Student: A tryptophan, the second of an adjacent pair, stands out in the site on this target, a medium-chain-fatty-acid--CoA ligase from Thermoprotei.

The target sequence is: MAEVAVIAAKHEKWVERPVAIVAPKQEYKGKLTENDIMQHLNKFVSQGAIPKWWVPDKIIILEVELPKTSTGKTDKKALRDKYSNILSQK

The starting minibinder, 70 residues long, is: EEEEEVEEEVDELETSAASVANSEDPEEGIDKFFSKIKKIMKKSKPSTRKKLKEIAATLLAIVNVIASLQ

Folding the sequences together gives this model.
Amino acid sequence: MAEVAVIAAKHEKWVERPVAIVAPKQEYKGKLTENDIMQHLNKFVSQGAIPKWWVPDKIIILEVELPKTSTGKTDKKALRDKYSNILSQK
Amino acid sequence: EEEEEVEEEVDELETSAASVANSEDPEEGIDKFFSKIKKIMKKSKPSTRKKLKEIAATLLAIVNVIASLQ
């Protein structure tokens, strides 16, 4: 089952940007890359279907299900703890 | 507080996006996703609307990509 979440990740001390975290369908595990998704998004931008600023700064592809809370909801805190600084690490 | 409201609405959007990504009919699912976005924007405060709009736009873009790969 495909899952998606969005968190705010720090880019600079005063700037946060959206980062998408995608768990692809089982049939696409190991086949879907960030570049694949970005190429499709850029195609939509060039066609005028979405504006350029809708494209996330980073797409993280997990080959496992997104972490869940005890109630079965996506654990956004765990994602933030793990990825909130992903944009500033390089 | 505003942060709690945003988080609940983001959770709703993410659930809706996942439903679209797993839907047999992506066009119908995308229409339902747009309807959800409109409802949330209508009830949200102006101060949170910009952030919610960016998150919704990001989710929509991802869902469109997933749907087109199917």

How do they meet?

Tutor: All structures and outcomes here are computational predictions from a model of the interface, not measurements. Binder helix 3 lies against that tryptophan, target Trp54, and a largely hydrophobic surface. Binder helix 1 reaches the target's N-terminus and its basic Lys76 and Arg80. Each mutant is built on and compared with the reference, the best design so far.

Student: What about p.Glu14Gln/p.Ala17Ile/p.Ile62Lys in the binder?

Tutor: Glu14 pairs with target Lys76, Ala17 has no steady contact, and Ile62 rests on target Val4 and Ala20. The mutant is disfavored by the calculation and has no reliable placement. Losing a salt bridge or burying a charge could explain that.

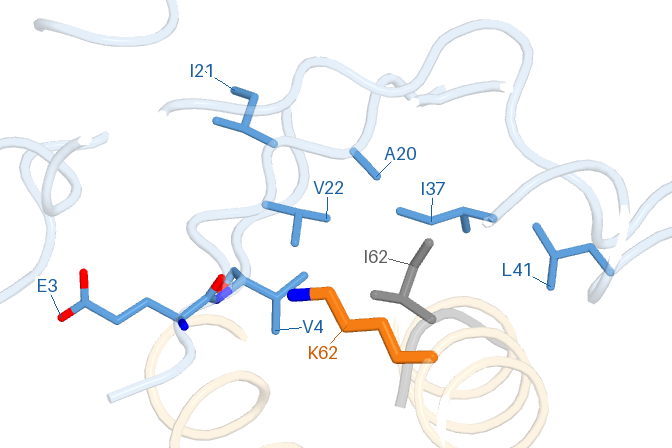
The p.Ile62Lys swap is overlaid on the earlier pose, old side chain gray and new orange, with target residues including Val4 and Ala20 in blue. Throughout, dashed lines are the polar contacts of just the one model drawn; the text counts only contacts that most of the models share.

Student: And p.Glu7Arg/p.Ala61Leu?

Tutor: Glu7 forms salt bridges with target Lys76 and Arg80, while Ala61 touches target Leu41. This comes out behind in the prediction, with its position uncertain. Arginine may repel the basic patch, or leucine may crowd helix 3.

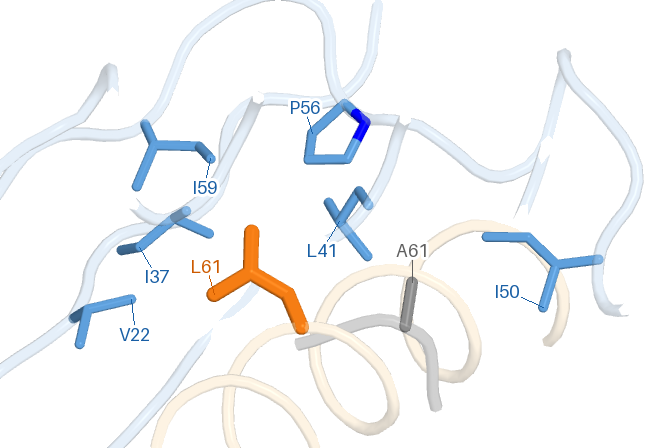
The p.Ala61Leu swap is shown near target Leu41, Ile50 and Pro56.

Student: How does p.Ala18Tyr fare?

Tutor: Ala18, on helix 1, only grazes target Ala2. The swap is predicted to be damaging, and no convincing arrangement emerges. Perhaps there is too little room for an aromatic ring.

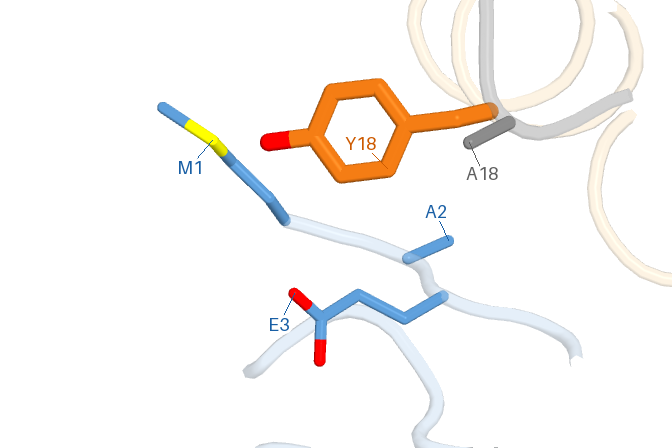
The p.Ala18Tyr swap appears beside target Met1, Ala2 and Glu3.

Student: What of p.Glu14Val/p.Ile55Phe?

Tutor: Besides its salt bridge, Glu14 hydrogen-bonds to the backbone of target Val6, a residue that binder Ile55 also touches. The calculation disfavors the pair and cannot place the binder confidently. Valine's side chain can make neither polar interaction, and phenylalanine may be too bulky.

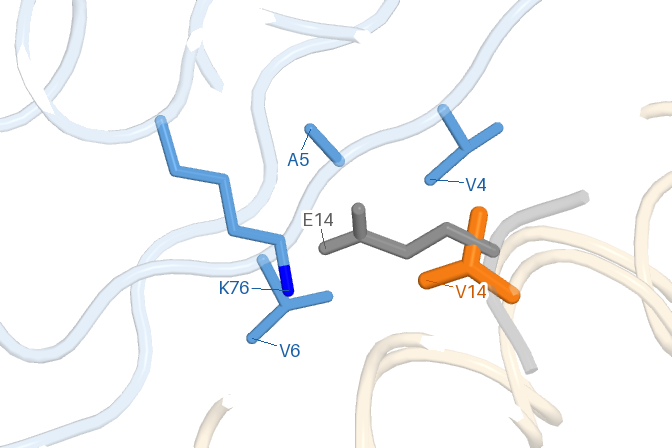
The p.Glu14Val swap is drawn with target Ala5, Val6 and Lys76.

Student: And p.Ala21Leu/p.Asn64Gln?

Tutor: Ala21 brushes target Ala2 and Lys25, and Asn64 lies against target Phe44. The mutant is favored by the calculation and replaces the starting design as the reference. Leu21 reaches target Ala2 and Val4, while Gln64 has no steady partner. Added hydrophobic packing from helix 1 plausibly outweighs contacts lost elsewhere, though neither swap is tested alone.

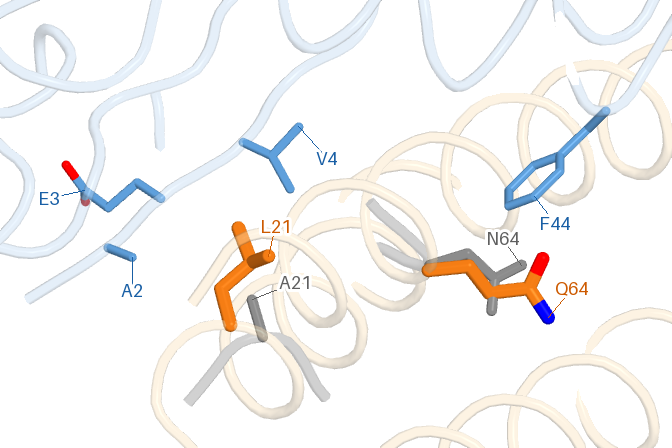
The swaps p.Ala21Leu/p.Asn64Gln appear with target Ala2, Val4 and Phe44.

Student: What does p.Ala57Gly do?

Tutor: Ala57 sits against target Trp54. The swap is predicted to be tolerated, with no gain, so the reference stays. Glycine hardly reaches the ring, but new contacts, including a salt bridge from binder Glu54 to target Arg17, may compensate.

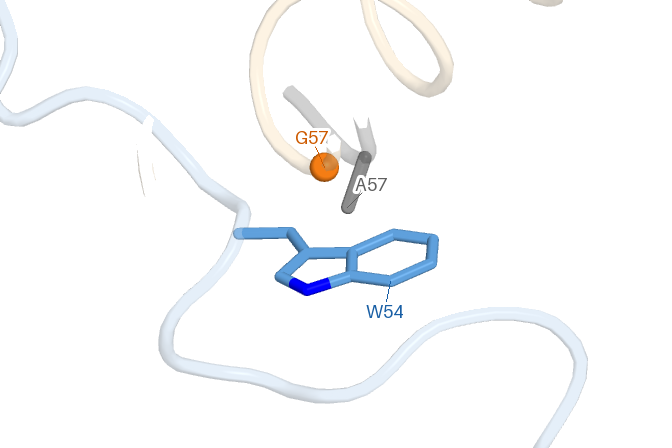
The p.Ala57Gly swap is shown beside target Trp54.

Student: How about p.Leu21Ile/p.Asn22Thr?

Tutor: Leu21 covers target Ala2 and Val4; Asn22 touches target Met1 and hydrogen-bonds to the target's Ala2 backbone. The pair comes out behind in the prediction. Ile21 keeps leucine's partners, but Thr22 loses the hydrogen bond and most of the packing, which seems the likelier cost.

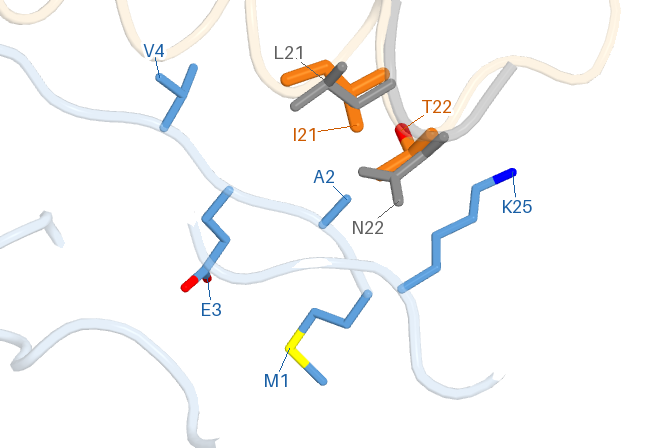
The swaps p.Leu21Ile/p.Asn22Thr appear with target Met1, Ala2 and Val4.

Student: And p.Glu14Arg/p.Leu69Phe?

Tutor: Glu14 still pairs with target Lys76, and Leu69, at the end of helix 3, meets target Asp36 and His40. The calculation strongly disfavors this mutant and finds no dependable pose. Placing a positive charge beside lysine is a plausible cause, although the larger ring may contribute.

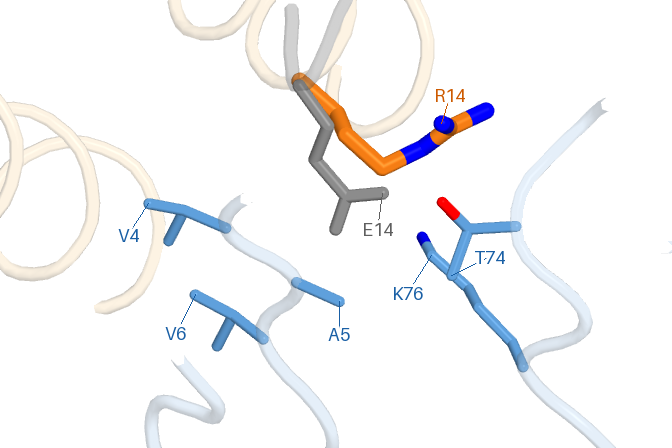
The p.Glu14Arg swap is drawn near target Val6, Thr74 and Lys76.

Student: What happens with p.Val10Glu/p.Glu14Asp/p.Ser23Ala?

Tutor: Val10 skims target Lys76, the partner of binder Glu14, and the loop residue Ser23 skims target Lys25. The prediction is about level, leaving the reference unchanged. Glu10 pairs with target Lys76 and Arg80. The shorter Asp14 keeps the salt bridge but loses the backbone hydrogen bond, and Ala23 has no steady contact. Gains and losses may cancel.

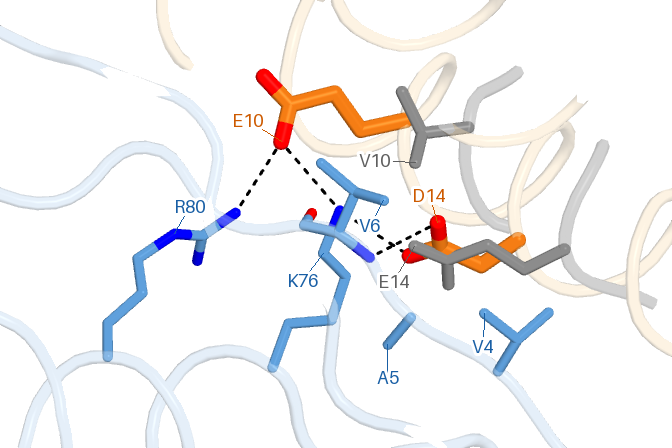
The swaps p.Val10Glu/p.Glu14Asp appear with target Val6, Lys76 and Arg80.

Student: And p.Leu21Ile/p.Ile66Met/p.Leu69Ile?

Tutor: Leu21 touches target Ala2 and Val4; Ile66 meets target Val22, Leu32 and Ile37; Leu69 meets target Asp36 and His40. The set is predicted to be tolerated but is not carried forward. Each position sheds some packing, while the Ile69 backbone gains a hydrogen bond to target Tyr28. Staying hydrophobic probably preserves enough of the fit.

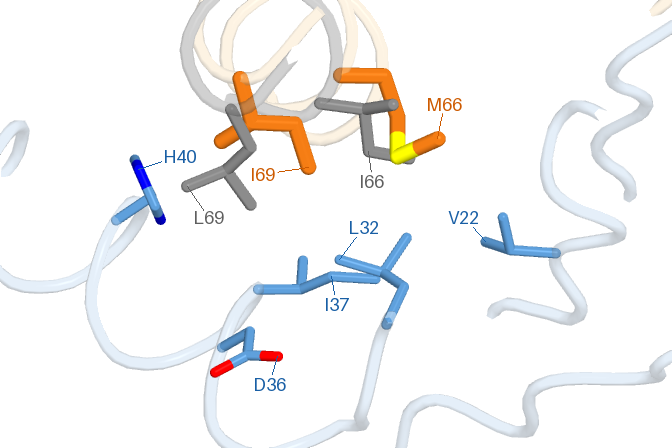
The swaps p.Ile66Met/p.Leu69Ile are shown with target Val22, Leu32 and His40.

Student: What about p.Ala18Leu/p.Ala57Gln?

Tutor: Ala18 lightly touches target Ala2 through Val4, and Ala57 rests on target Trp54. This is disfavored by the calculation. Leu18 reaches target Glu3 and Gln57 hydrogen-bonds to the tryptophan, but binder Thr58 loses its hydrogen bond to that tryptophan's backbone. Larger side chains may gain contacts at their neighbors' expense.

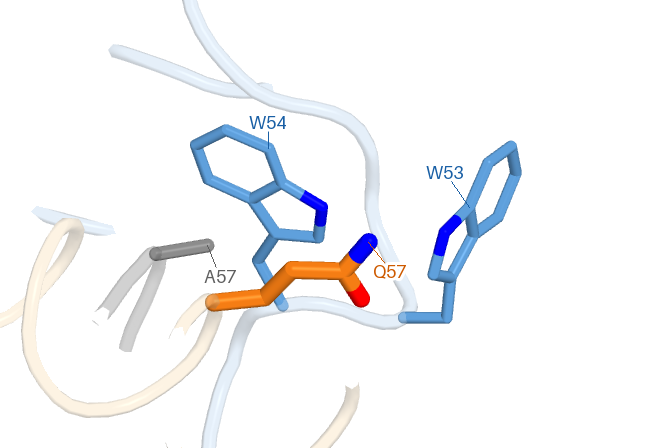
The p.Ala57Gln swap appears beside target Trp53 and Trp54.

Student: How does p.Glu14Asp/p.Glu54Met do?

Tutor: Glu14 engages target Ala5, Val6 and Lys76, while binder Glu54 has no steady partner. The mutant comes out ahead in the prediction and becomes the reference. Asp14 retains the salt bridge, Met54 spreads over target Ala8, Glu16, Arg17 and Pro18, and binder Lys51 pairs with target Glu16. Methionine's flexible, nonpolar chain is the likelier contributor, since the earlier mutant containing Asp14 is level, but its effect is not isolated.

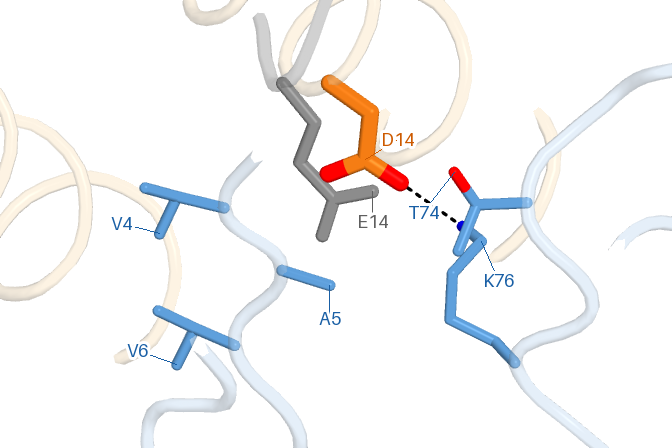
The p.Glu14Asp swap is drawn with target Ala5, Val6 and Lys76.

Student: And p.Ile66Val?

Tutor: In this reference, Ile66 touches target Val22. The swap is predicted to be advantageous and is kept. Val66 meets target Ile37 instead, and binder Leu69 gains target Leu32 and Asp36. A smaller hydrophobic side chain may let the end of helix 3 settle more closely.

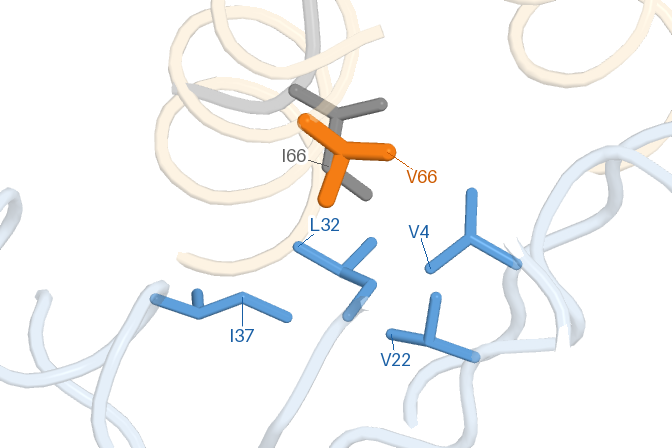
The p.Ile66Val swap is shown among target Val22, Leu32 and Ile37.

Student: What of p.Ile55Val/p.Val65Ala?

Tutor: Ile55 contacts target Val6, and Val65 nestles among target Ile37, His40, Leu41 and Phe44. The calculation disfavors the pair. Val55 keeps its partner, but Ala65 retains only target Leu41, suggesting that alanine underfills this patch.

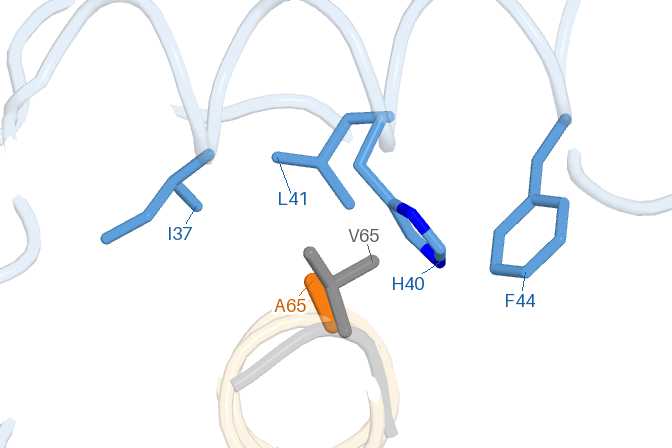
The p.Val65Ala swap appears with target Ile37, His40, Leu41 and Phe44.

Student: And p.Ile55Val/p.Thr58Ile?

Tutor: Both old residues touch target Val6. Thr58 also meets target Pro18 and Pro56 and hydrogen-bonds to the target's Trp54 backbone. The mutant comes out behind in the prediction. Ile58 keeps the packing but has no hydroxyl for that bond, and the binder shifts. The missing bond may matter, though the valine could share the blame.

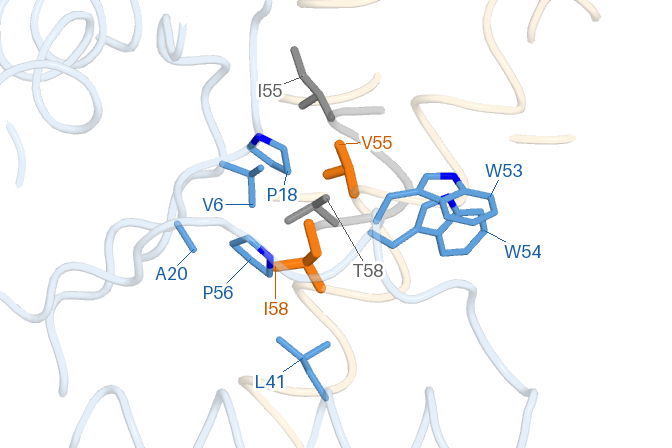
The swaps p.Ile55Val/p.Thr58Ile are drawn with target Val6, Pro18, Trp54 and Pro56.

Student: How about p.Glu1Ser/p.Val10Glu/p.Lys53Ala?

Tutor: Glu1 has no steady contact, Val10 now leans on target Lys76, and Lys53 touches target Trp53. This is favored by the calculation and becomes the reference. Glu10 forms salt bridges with target Lys76 and Arg80, while binder Asp11 loses its own to that lysine. Ser1 and Ala53 make no steady contacts. The new charge pairing may help, but it also occurs in an earlier, level mutant, so the background or the other swaps may matter.

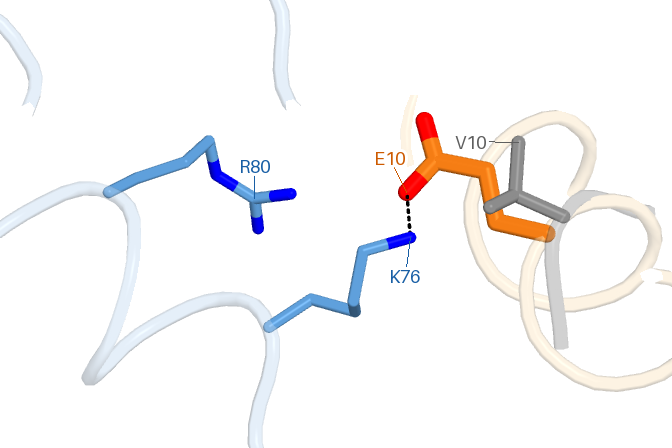
The p.Val10Glu swap is shown with target Lys76 and Arg80.

Student: What does p.Ala61Gly/p.Val63Ala/p.Val65Ala do?

Tutor: Ala61 grazes target Leu41 and Ile50, Val63 has no steady partner, and Val65 fills the patch around target Leu41. The set is predicted to be severely damaging. Ala65 keeps only that leucine, which Gly61 scarcely reaches. Lost packing and glycine's tendency to loosen helices could both contribute.

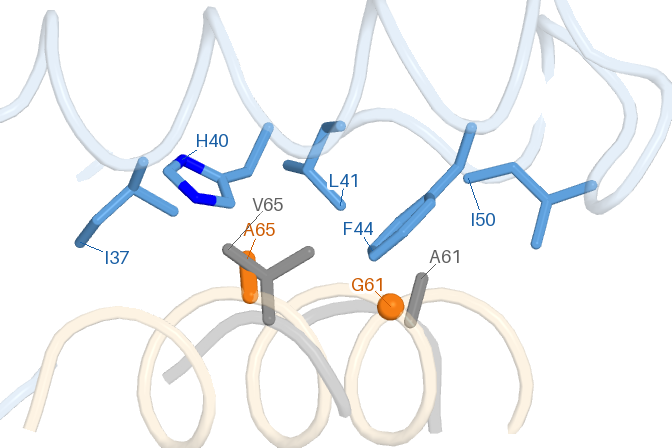
The swaps p.Ala61Gly/p.Val65Ala appear near target Leu41, Phe44 and Ile50.

Student: And p.Leu21Asn?

Tutor: Leu21 lies across target Ala2, Glu3 and Val4. This lone swap comes out far behind in the prediction. Asn21 merely brushes target Met1, the binder shifts, and helix 1 loses its salt bridges to target Lys73 and Arg80. A polar amide apparently cannot replace this hydrophobic anchor.

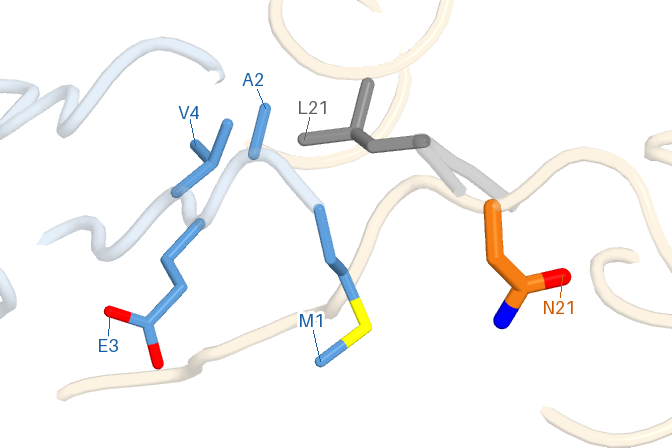
The p.Leu21Asn swap is drawn beside target Met1 through Val4.

Student: What about p.Thr58Ile/p.Val65Ala?

Tutor: Thr58 bonds to the target's Trp54 backbone, and Val65 contacts target Ile37, His40, Leu41 and Phe44. The pair is strongly disfavored by the calculation. Ile58 keeps its packing without the bond, and Ala65 holds only target Ile37 and His40. Weakening helix 3 at both points probably compounds the cost.

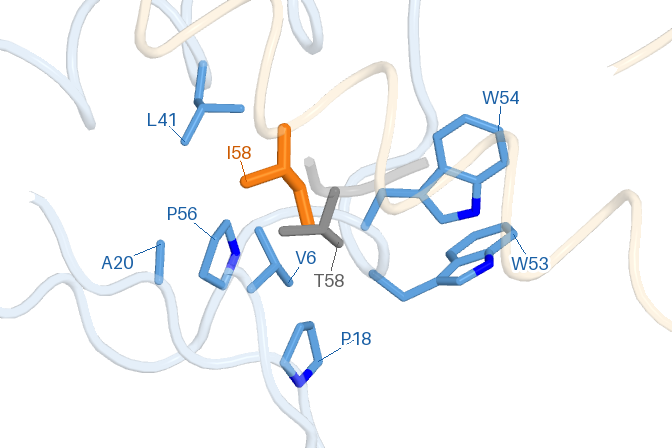
The p.Thr58Ile swap appears with target Val6, Pro18, Trp54 and Pro56.

Student: Which design is best overall?

Tutor: The one carrying p.Glu1Ser/p.Val10Glu/p.Glu14Asp/p.Ala21Leu/p.Lys53Ala/p.Glu54Met/p.Asn64Gln/p.Ile66Val. It comes out far ahead of the start in the prediction, with a confidently modelled interface.

Its sequence is: SEEEEVEEEEDELDTSAASVLNSEDPEEGIDKFFSKIKKIMKKSKPSTRKKLAMIAATLLAIVQVVASLQ

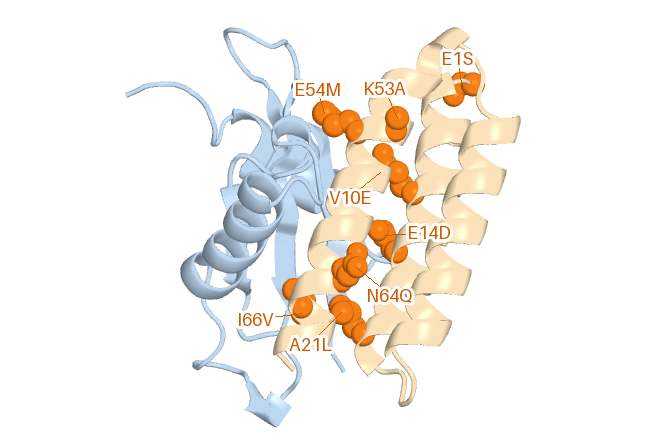
The whole final complex shows the target in pale blue and the binder in pale orange, with side chains that differ from the start as orange spheres.

Student: So what does this target want from a binder?

Tutor: On helix 1, the predictions favor acidic side chains at positions 7, 10, 11 and 14, facing target Lys73, Lys76 and Arg80. They also favor a hydrophobic anchor such as Leu21 on the target's N-terminal stretch, with binder Asn22 hydrogen-bonding to the backbone there.

On helix 3, they favor a nonpolar face of well-matched sizes: Met54 reaching toward target Pro18; binder Ile55, Leu59 and Ile62 over the target's strands; and binder Val65, Val66 and Leu69 around target Ile37. Within that face, binder Thr58 supplies a hydroxyl for the target's Trp54 backbone.

The clearest things to avoid in the binder are asparagine at 21 and tyrosine at 18, each tested alone. Combined swaps also argue against losing the acids at 7 or 14, burying lysine at 62, putting isoleucine at 58, or shrinking 65 to alanine.